Biochemist: A serine at the start of a helix stands out in this site, in the motif where carrier domains typically receive their phosphopantetheine arm. The target is a phosphopantetheine-binding protein from Pseudozobellia sp. WGM2, possibly just one domain of it.

Its sequence is: EKQLAAIWQEVLGREKIGIKDDFFELGGHSLNAMKLISKILSEFDTQISLETLFHNPTIAQIRNEIDEINWVNKQESNKENDEIYYI

The starting antibody Fv is: VH: EVQLLESGGGLVQPGGSLRLSCAASGFTFDDFIMSWVRQAPGKGLEWVSAIIDESGVMYYADSVKGRFTISRDNSKNTLYLQMNSLRDEDTAVYYCAKGGVEDPDEYFDDWGQGTLVTVSS VL: DIQMTQSPSSLSASVGDRVTITCQASQDVRQYVNWYQQRPGKAPKLLIFEANNLQTGVPSRFSGSGSGTDFTFTISSLQPEDIATYYCQQLFRMPLTFGQGTKLEIK

Predicted starting complex, target first:
């Protein structure tokens, strides 16, 4: 949560970010969303789609998405996931 | 002074391949989202693809998805577009554009002069 | 995909006229609209960013307004060098769609 808050703060240029604040209500758009997704990939080794962010635009929601992806990856350790980085 | 110089355009048959390059200078290339935008002769602008870094965060228009691959080499300050399975409707001038994320006046603030791709039998 | 619909598709005006071009988004794009000028044979040039902000070095006769879905681009007093095609673009959601363009000619 603190790491995600730091990413939100850096991308949006804000000092105060609540975990239920909507990224797109605070100045988010497609281009800075790409930066956010890139930083999440770098820090959590987890690729969040732009569509996932539009539907789940808060720190709390994205934390849950990261946790769920990591759970699925543990259960499917031998499977390819074609939707993660080819498209 | 920002400069974006596209190259690699030309005449190619349908089903063929081309690789476009965009050489960048005058800014910190690594910090910027880079995009390709195309314009068919006599037509409007169409966004094609964008890439933020070498790590695989990239997006494509539906019209080119699966056929075109955007990439960048930050050590060479160069943006690429690999175009495969070319179709007649891919005929266009292809522009390289700089799309920053820090300041809103940097979103598509600099464009190259374009390179022409003609797909014709 | 968010559609950007420009009106008119073309127009002719005299030097000194006030010219207005509109752009309508199919969905709310907040203020994230850019306006571009493309002179014949040249690359597009950014004029207006975030709906109503004038890019550095752009003459003050150019302006923009609007938010949400309805956007307006205005040239207050048309000059001969303003012959070009003008495009709006939304940057709120991928794909970053452009309007179809408005071709401006001098009578």
């Amino acid at each position: 949560e603190k790491q995600l808050a730091a990413i939100w703060q850096e991308v949006l240029g804000r000092e105060k970010i609540g975990i239920k604040d909507d990224f797109f209500e605070l100045g988010g758009h497609s281009l800075n969303a790409m930066k956010l997704i890139s930083k999440i990939l770098s820090e959590f080794d987890t690729q969040i789609s732009l569509e996932t962010l539009f539907h789940n635009p808060t720190i709390a929601q994205i934390r849950n998405e990261i946790d769920e992806i990591n759970w699925v990856n543990k259960q499917e350790s031998n499977k390819e996931n074609d939707e993660i980085y080819y498209i | 002074e920002v400069q974006l110089l596209e190259s690699g355009g030309g005449l190619v048959q349908p089903g063929g391949s081309l690789r476009l390059s965009c050489a960048a200078s005058g800014f910190t290339f690594d910090d910027f989202i880079m995009s390709w935008v195309r314009q068919a002769p006599g037509k409007g602008l169409e966004w094609v693809s964008a890439i933020i870094d070498e790590s695989g965060v990239m997006y494509y228009a539906d019209s080119v998805k699966g056929r075109f691959t955007i990439s960048r080499d930050n050590s060479k300050n160069t943006l690429y577009l690999q175009m495969n399975s070319l179709r007649d409707e891919d005929t266009a001038v292809y522009y390289c554009a700089k799309g920053g994320v820090e300041d809103p006046d940097e979103y598509f603030d600099d464009w190259g002069q374009g390179t022409l791709v003609t797909v014709s039998s | 995909d968010i559609q950007m619909t420009q009106s008119p598709s073309s127009l002719s005006a005299s030097v000194g006229d006030r010219v207005t071009i509109t752009c309508q988004a199919s969905q709310d794009v907040r203020q994230y609209v850019n306006w571009y000028q493309q002179r014949p044979g040249k690359a597009p040039k950014l004029l207006i960013f975030e709906a109503n902000n004038l890019q550095t070095g752009v003459p003050s006769r150019f302006s923009g307004s609007g938010s949400g879905t309805d956007f307006t681009f205005t040239i207050s007093s048309l000059q001969p060098e303003d012959i070009a095609t003008y495009y709006c673009q939304q940057l709120f959601r991928m794909p970053l769609t452009f309007g179809q363009g408005t071709k401006l000619e001098i009578k």

Structural biologist: That serine is S30. Numbering is sequential along each chain; antibody residues carry HC or LC for heavy or light chain, and unmarked residues are the target's. The structures are computed rather than measured, as is every judgment that a change strengthens, weakens or maintains binding.

Biochemist: The starting design is our running best. What happens with HC Y59R and LC M94F?

Structural biologist: Both original residues lie against M34 and L50, and LC M94 also touches S30 and hydrogen-bonds to it through its backbone. This candidate is predicted to bind far more weakly. It has no reliable placement on the target. A charge and a rigid ring may suit that shared hydrophobic patch poorly, but either could be responsible.

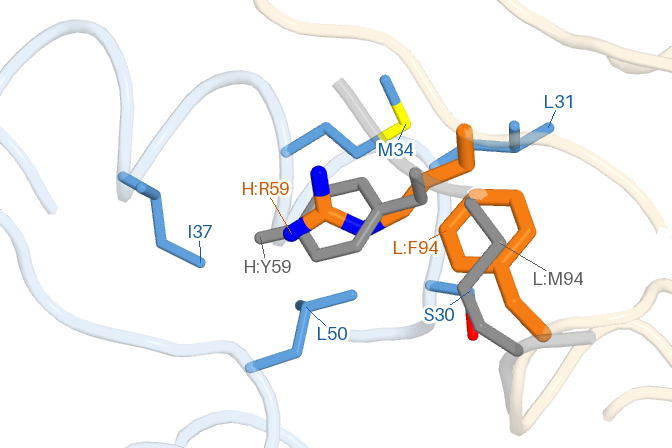
LC M94F and HC Y59R near S30, M34 and L50, with old side chains gray, new ones orange and target residues blue. Only one of the repeated predictions is pictured each time, with dashes for its possible hydrogen bonds; only those that persist from model to model count as bonds in the text.

Biochemist: What about HC G56F with LC Y32F?

Structural biologist: HC G56, in CDR-H2, only grazes Q47. LC Y32, in CDR-L1, touches H29 and hydrogen-bonds to the G27 backbone. The pair is superior by the score and becomes the running best. HC F56 makes a backbone hydrogen bond to Q47, and LC F32 lies along G27, G28 and H29, though HC V101 leaves K35. Glycines expose their backbone to a flat ring, which may compensate for the missing hydroxyl. Neither change can take sole credit.

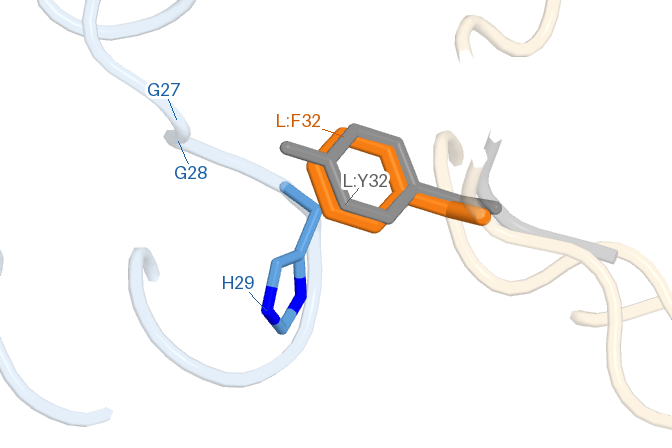
LC Y32F beside the target's G27, G28 and H29.

Biochemist: And LC M94R with LC L96S, both in CDR-L3?

Structural biologist: LC M94 contacts S30, M34 and L50, while LC L96 brushes S30 and L31. Predicted binding is much weaker, and the model cannot settle on a complex. I suspect that two polar replacements leave the target's hydrophobic side chains poorly covered.

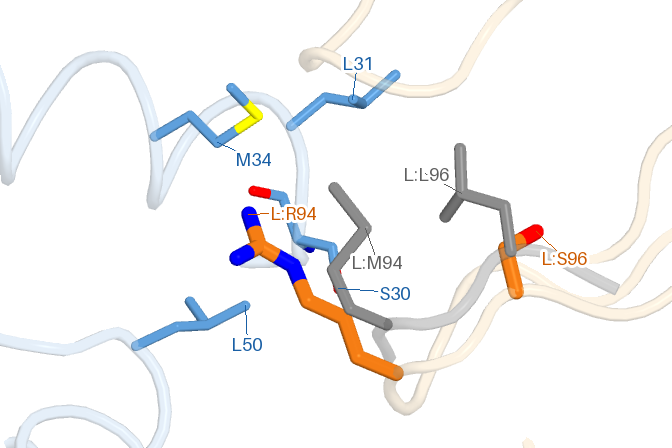
LC M94R and LC L96S overlaid on the earlier design's pose, with S30, L31, M34 and L50.

Biochemist: How do HC I52L and HC F108L fare?

Structural biologist: HC I52 sits against M34, K35 and S38 on one helix, and HC F108, in CDR-H3, touches L31. By the score, this candidate is far inferior. HC L52 keeps the same partners, but HC L108 makes no lasting contact, and the HC F56 bond to Q47 disappears. The smaller side chain may leave a gap beside L31, although the changes are not separated.

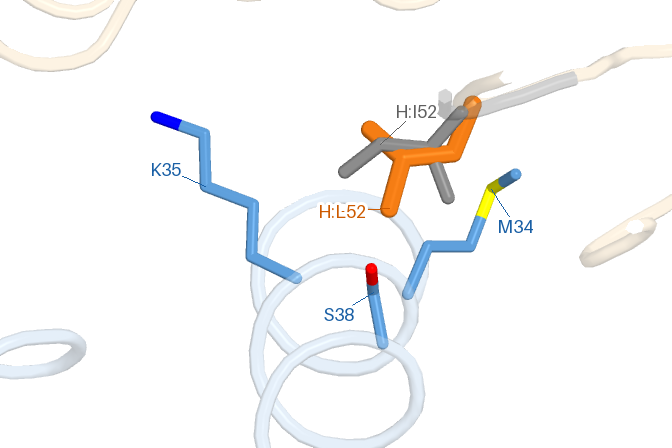
HC I52L next to M34, K35 and S38.

Biochemist: Suppose we make HC G99A and LC L91I.

Structural biologist: HC G99 only just reaches L31, and LC L91 shares a backbone-to-backbone hydrogen bond with S30. The candidate is predicted to bind more tightly, so both changes enter the running best. LC I91 keeps that bond and adds contacts with H29 and L31; HC A99 has no consistent partner. HC E106 now meets H29, L31 and N32, while HC Y107 loses packing against H29 and L31 and HC E102 loses its K35 salt bridge. Isoleucine's branching may fit better here, or alanine may reshape CDR-H3.

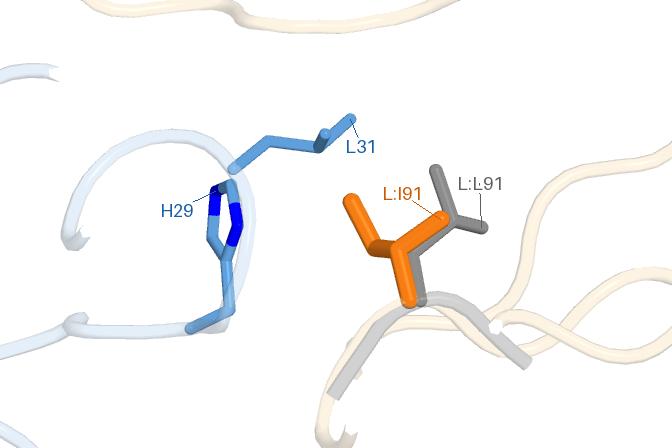
LC L91I alongside H29 and L31.

Biochemist: What if HC I52L is paired with HC Y59M?

Structural biologist: HC I52 contacts M34, K35 and S38, and HC Y59 covers M34 and L50. The result is inferior by the score. Methionine keeps both of tyrosine's partners, but leucine loses S38, HC V57 loses I37, and the Q47 bond goes. CDR-H2 may sit less snugly even though both replacements are hydrophobic.

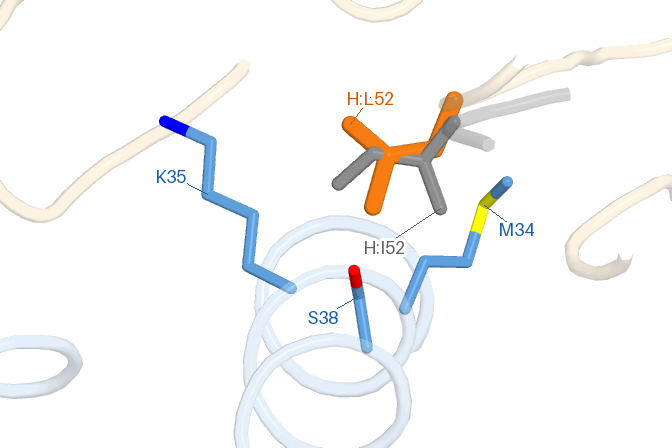
HC I52L with the target's M34, K35 and S38.

Biochemist: What does LC L96F do alone?

Structural biologist: In the running best, LC L96 rests against L31. With phenylalanine, predicted binding is far weaker. The ring touches both S30 and L31, but HC I33 and HC A50 lose M34, which HC F56 and HC M58 now reach. The extra bulk probably shifts how the heavy chain meets the helix.

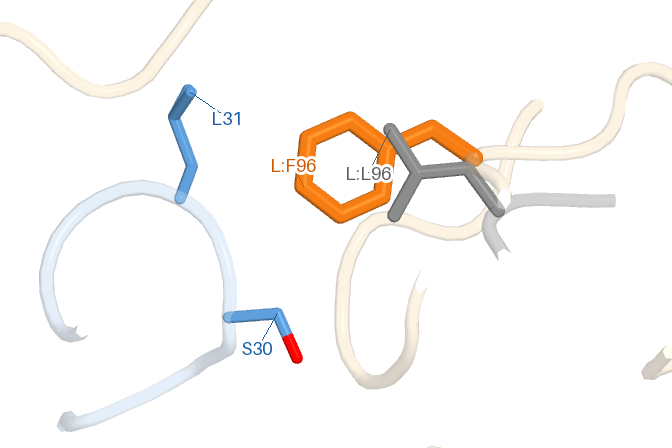
LC L96F near S30 and L31.

Biochemist: And HC Y59S with LC R30K?

Structural biologist: HC Y59 lies over M34 and L50. LC R30 forms a salt bridge with E25 and a hydrogen bond to the F24 backbone. This candidate is predicted to bind more weakly. Lysine retains only the salt bridge, serine makes no stable contact, and LC I91 and LC L96 both lose L31. Uncovering the hydrophobic patch is a plausible cost, though lysine may contribute.

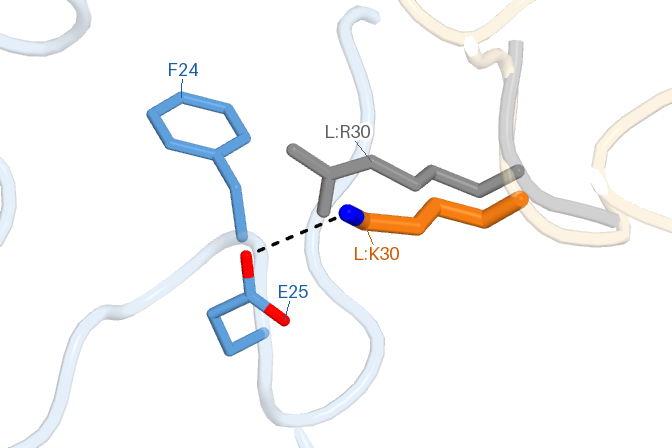
LC R30K beside F24 and E25.

Biochemist: What comes of HC I52E and LC F92E?

Structural biologist: HC I52 spans M34, K35 and S38. LC F92 nestles against F24, H29 and F54, and its backbone makes two hydrogen bonds with S30. The score rates the pair far inferior. HC E52 gains a hydrogen bond to S38 but loses K35, and LC E92 keeps only one S30 bond, with none of the ring contacts. Charged carboxylates are probably poor substitutes on these largely nonpolar surfaces.

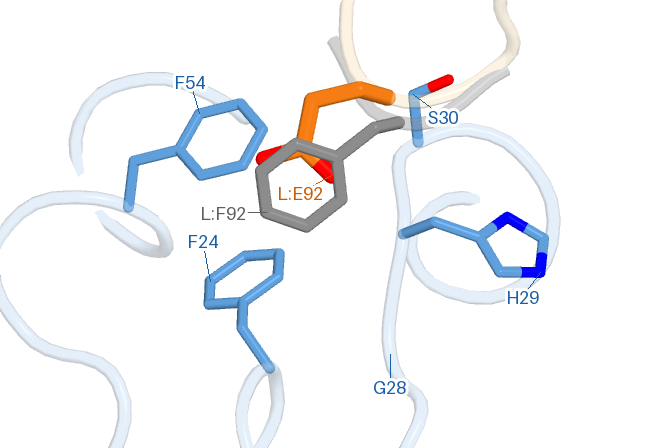
LC F92E among F24, H29, S30 and F54.

Biochemist: How about HC I33V with LC L96S?

Structural biologist: HC I33, in CDR-H1, touches L31 and M34, and LC L96 also touches L31. Binding is predicted to be much weaker. Valine reaches only M34, serine has no regular contact, and HC E106 loses H29, L31 and N32. Shortening two neighbours of L31 likely leaves it poorly enclosed.

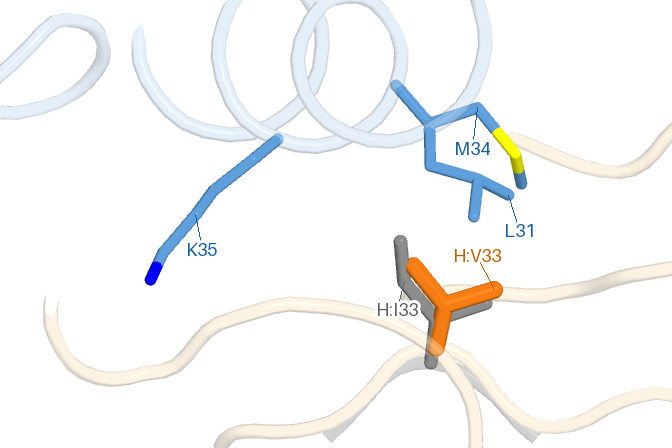
HC I33V near L31, M34 and K35.

Biochemist: And HC I52T by itself?

Structural biologist: The isoleucine again starts against M34, K35 and S38. Predicted binding is about the same, and the running best stays. Threonine keeps M34 and S38, although hydrogen bonds from HC D53 to S38 and HC F56 to Q47 disappear. Unlike leucine or glutamate, it shares isoleucine's branching near the backbone, which may explain the tolerance.

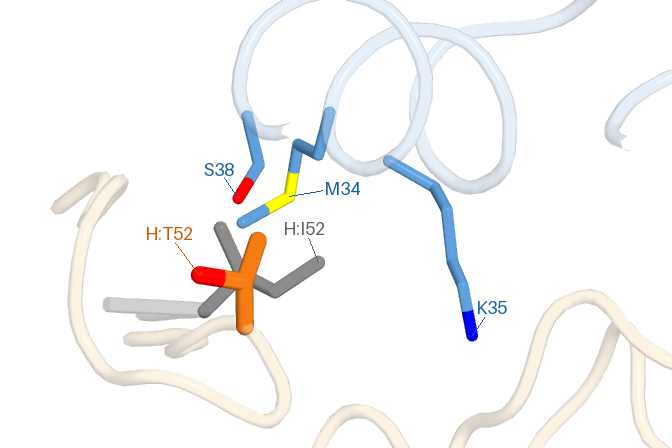
HC I52T against M34, K35 and S38.

Biochemist: What about HC F56W?

Structural biologist: HC F56 bonds to Q47 through its backbone. The two designs are comparable by the score, so phenylalanine stays. Tryptophan only skims Q47, suggesting that this bond is not essential and that a larger ring adds little.

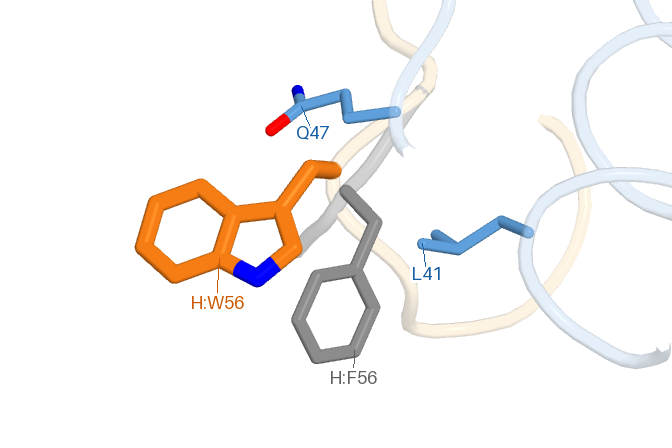
HC F56W near L41 and Q47.

Biochemist: Where does LC R93Y take us?

Structural biologist: LC R93 leans against F54. This candidate is predicted to bind more tightly and becomes the running best. Tyrosine keeps the F54 contact, while LC R30 loses its bond to the F24 backbone. The contacts alone do not explain the gain, but an aromatic ring may complement F54 better than a flexible, charged chain.

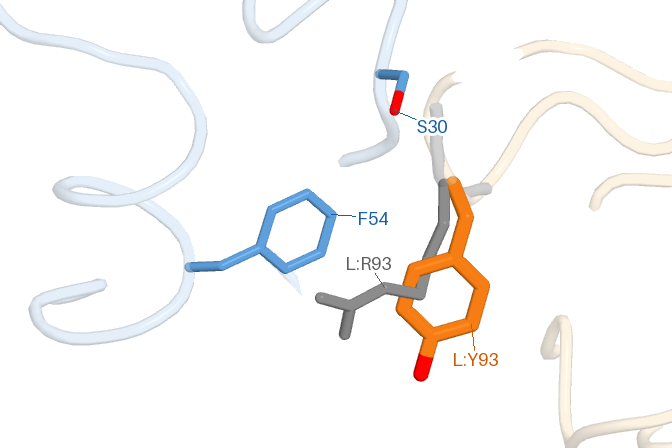
LC R93Y with S30 and F54.

Biochemist: And HC D103M together with LC I91R?

Structural biologist: HC D103 is at the fringe of K35. LC I91 contacts H29 and L31 and shares a backbone bond with S30. The pair is far inferior by the score, and no dependable binding arrangement emerges. A long, charged arginine may not fit beside L31, though the heavy-chain change could also matter.

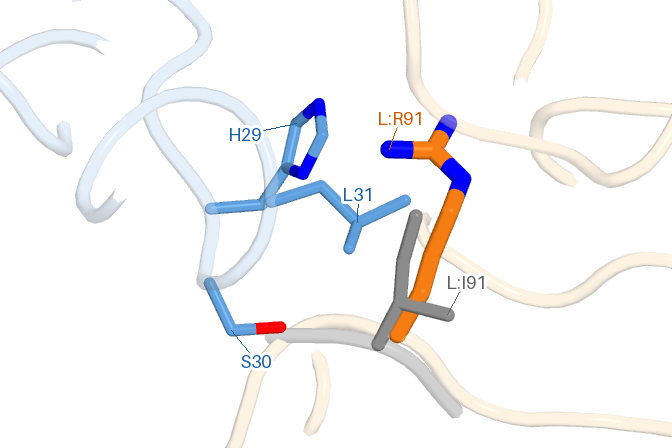
LC I91R near H29, S30 and L31.

Biochemist: What happens with LC F92N?

Structural biologist: LC F92 meets F24, H29 and F54 while its backbone holds S30. The prediction is for much weaker binding. Asparagine loses all three ring contacts and the backbone-to-backbone bond, keeping one bond to S30. LC R30 also leaves E25 for F24 and G28. Since this change comes alone, it strongly suggests that the phenyl ring anchors the loop.

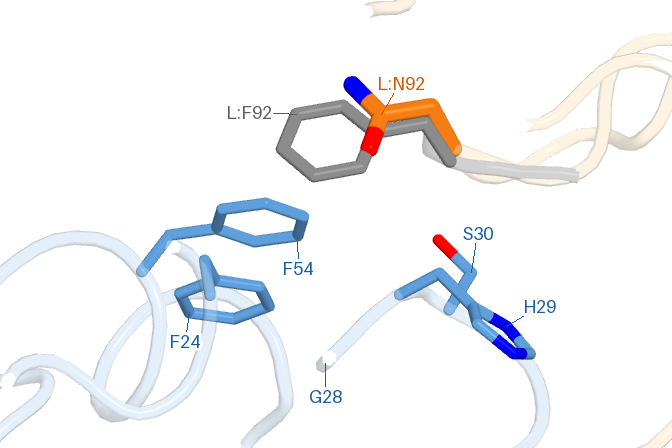
LC F92N surrounded by F24, H29, S30 and F54.

Biochemist: And HC P104G?

Structural biologist: HC P104, in CDR-H3, has no persistent contact with the target. Predicted binding is essentially unchanged, and the running best stands. Glycine only brushes K35, so this position seems peripheral.

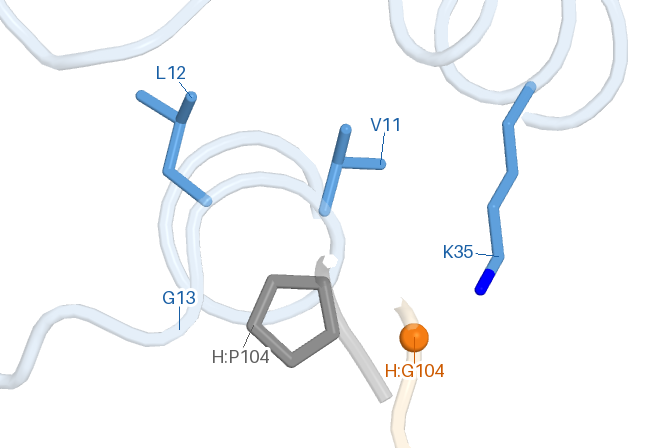
HC P104G with V11, L12, G13 and K35.

Biochemist: Which design is best overall?

Structural biologist: The one carrying HC G56F, HC G99A, LC Y32F, LC L91I and LC R93Y. It is predicted to bind far more tightly than the start, with a confidently modelled interface.

Its sequence is: VH: EVQLLESGGGLVQPGGSLRLSCAASGFTFDDFIMSWVRQAPGKGLEWVSAIIDESFVMYYADSVKGRFTISRDNSKNTLYLQMNSLRDEDTAVYYCAKAGVEDPDEYFDDWGQGTLVTVSS VL: DIQMTQSPSSLSASVGDRVTITCQASQDVRQFVNWYQQRPGKAPKLLIFEANNLQTGVPSRFSGSGSGTDFTFTISSLQPEDIATYYCQQIFYMPLTFGQGTKLEIK

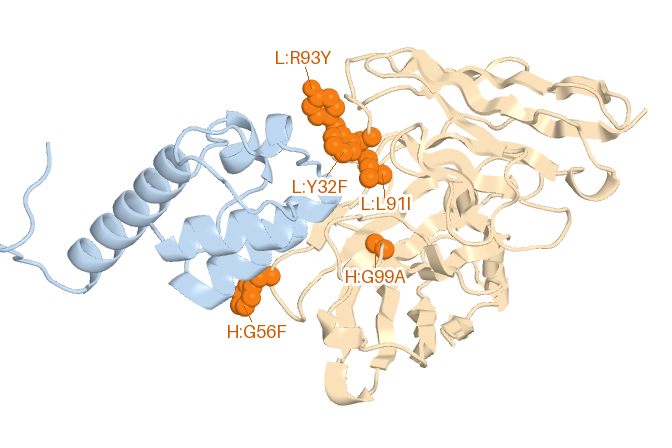
The whole final complex, with the target pale blue, the antibody pale orange and side chains that differ from the start as orange spheres.

Biochemist: So what does this target want from a binder?

Structural biologist: The predictions favor a CDR-L3 backbone that hydrogen-bonds to S30, surrounded by well-fitted nonpolar side chains. They favor aromatic rings at LC 92 against F24, H29 and F54, and at LC 93 against F54. L31 is covered by medium aliphatic residues, LC I91, LC L96 and HC I33, while LC M94 and HC Y59 cover M34 and L50. HC 52 accepts isoleucine or threonine along the helix.

Around the edge, the best design places LC F32 over the glycine loop and HC F56 against L41, with salt bridges from LC R30 to E25 and HC E106 to K35. HC 104 tolerates glycine and HC 56 tryptophan.

The clearest things to avoid are losing the ring at LC 92 and adding one at LC 96. With less certainty, because those changes come in pairs, the predictions also disfavor new charges or shorter side chains in the hydrophobic cover over L31, M34 and L50.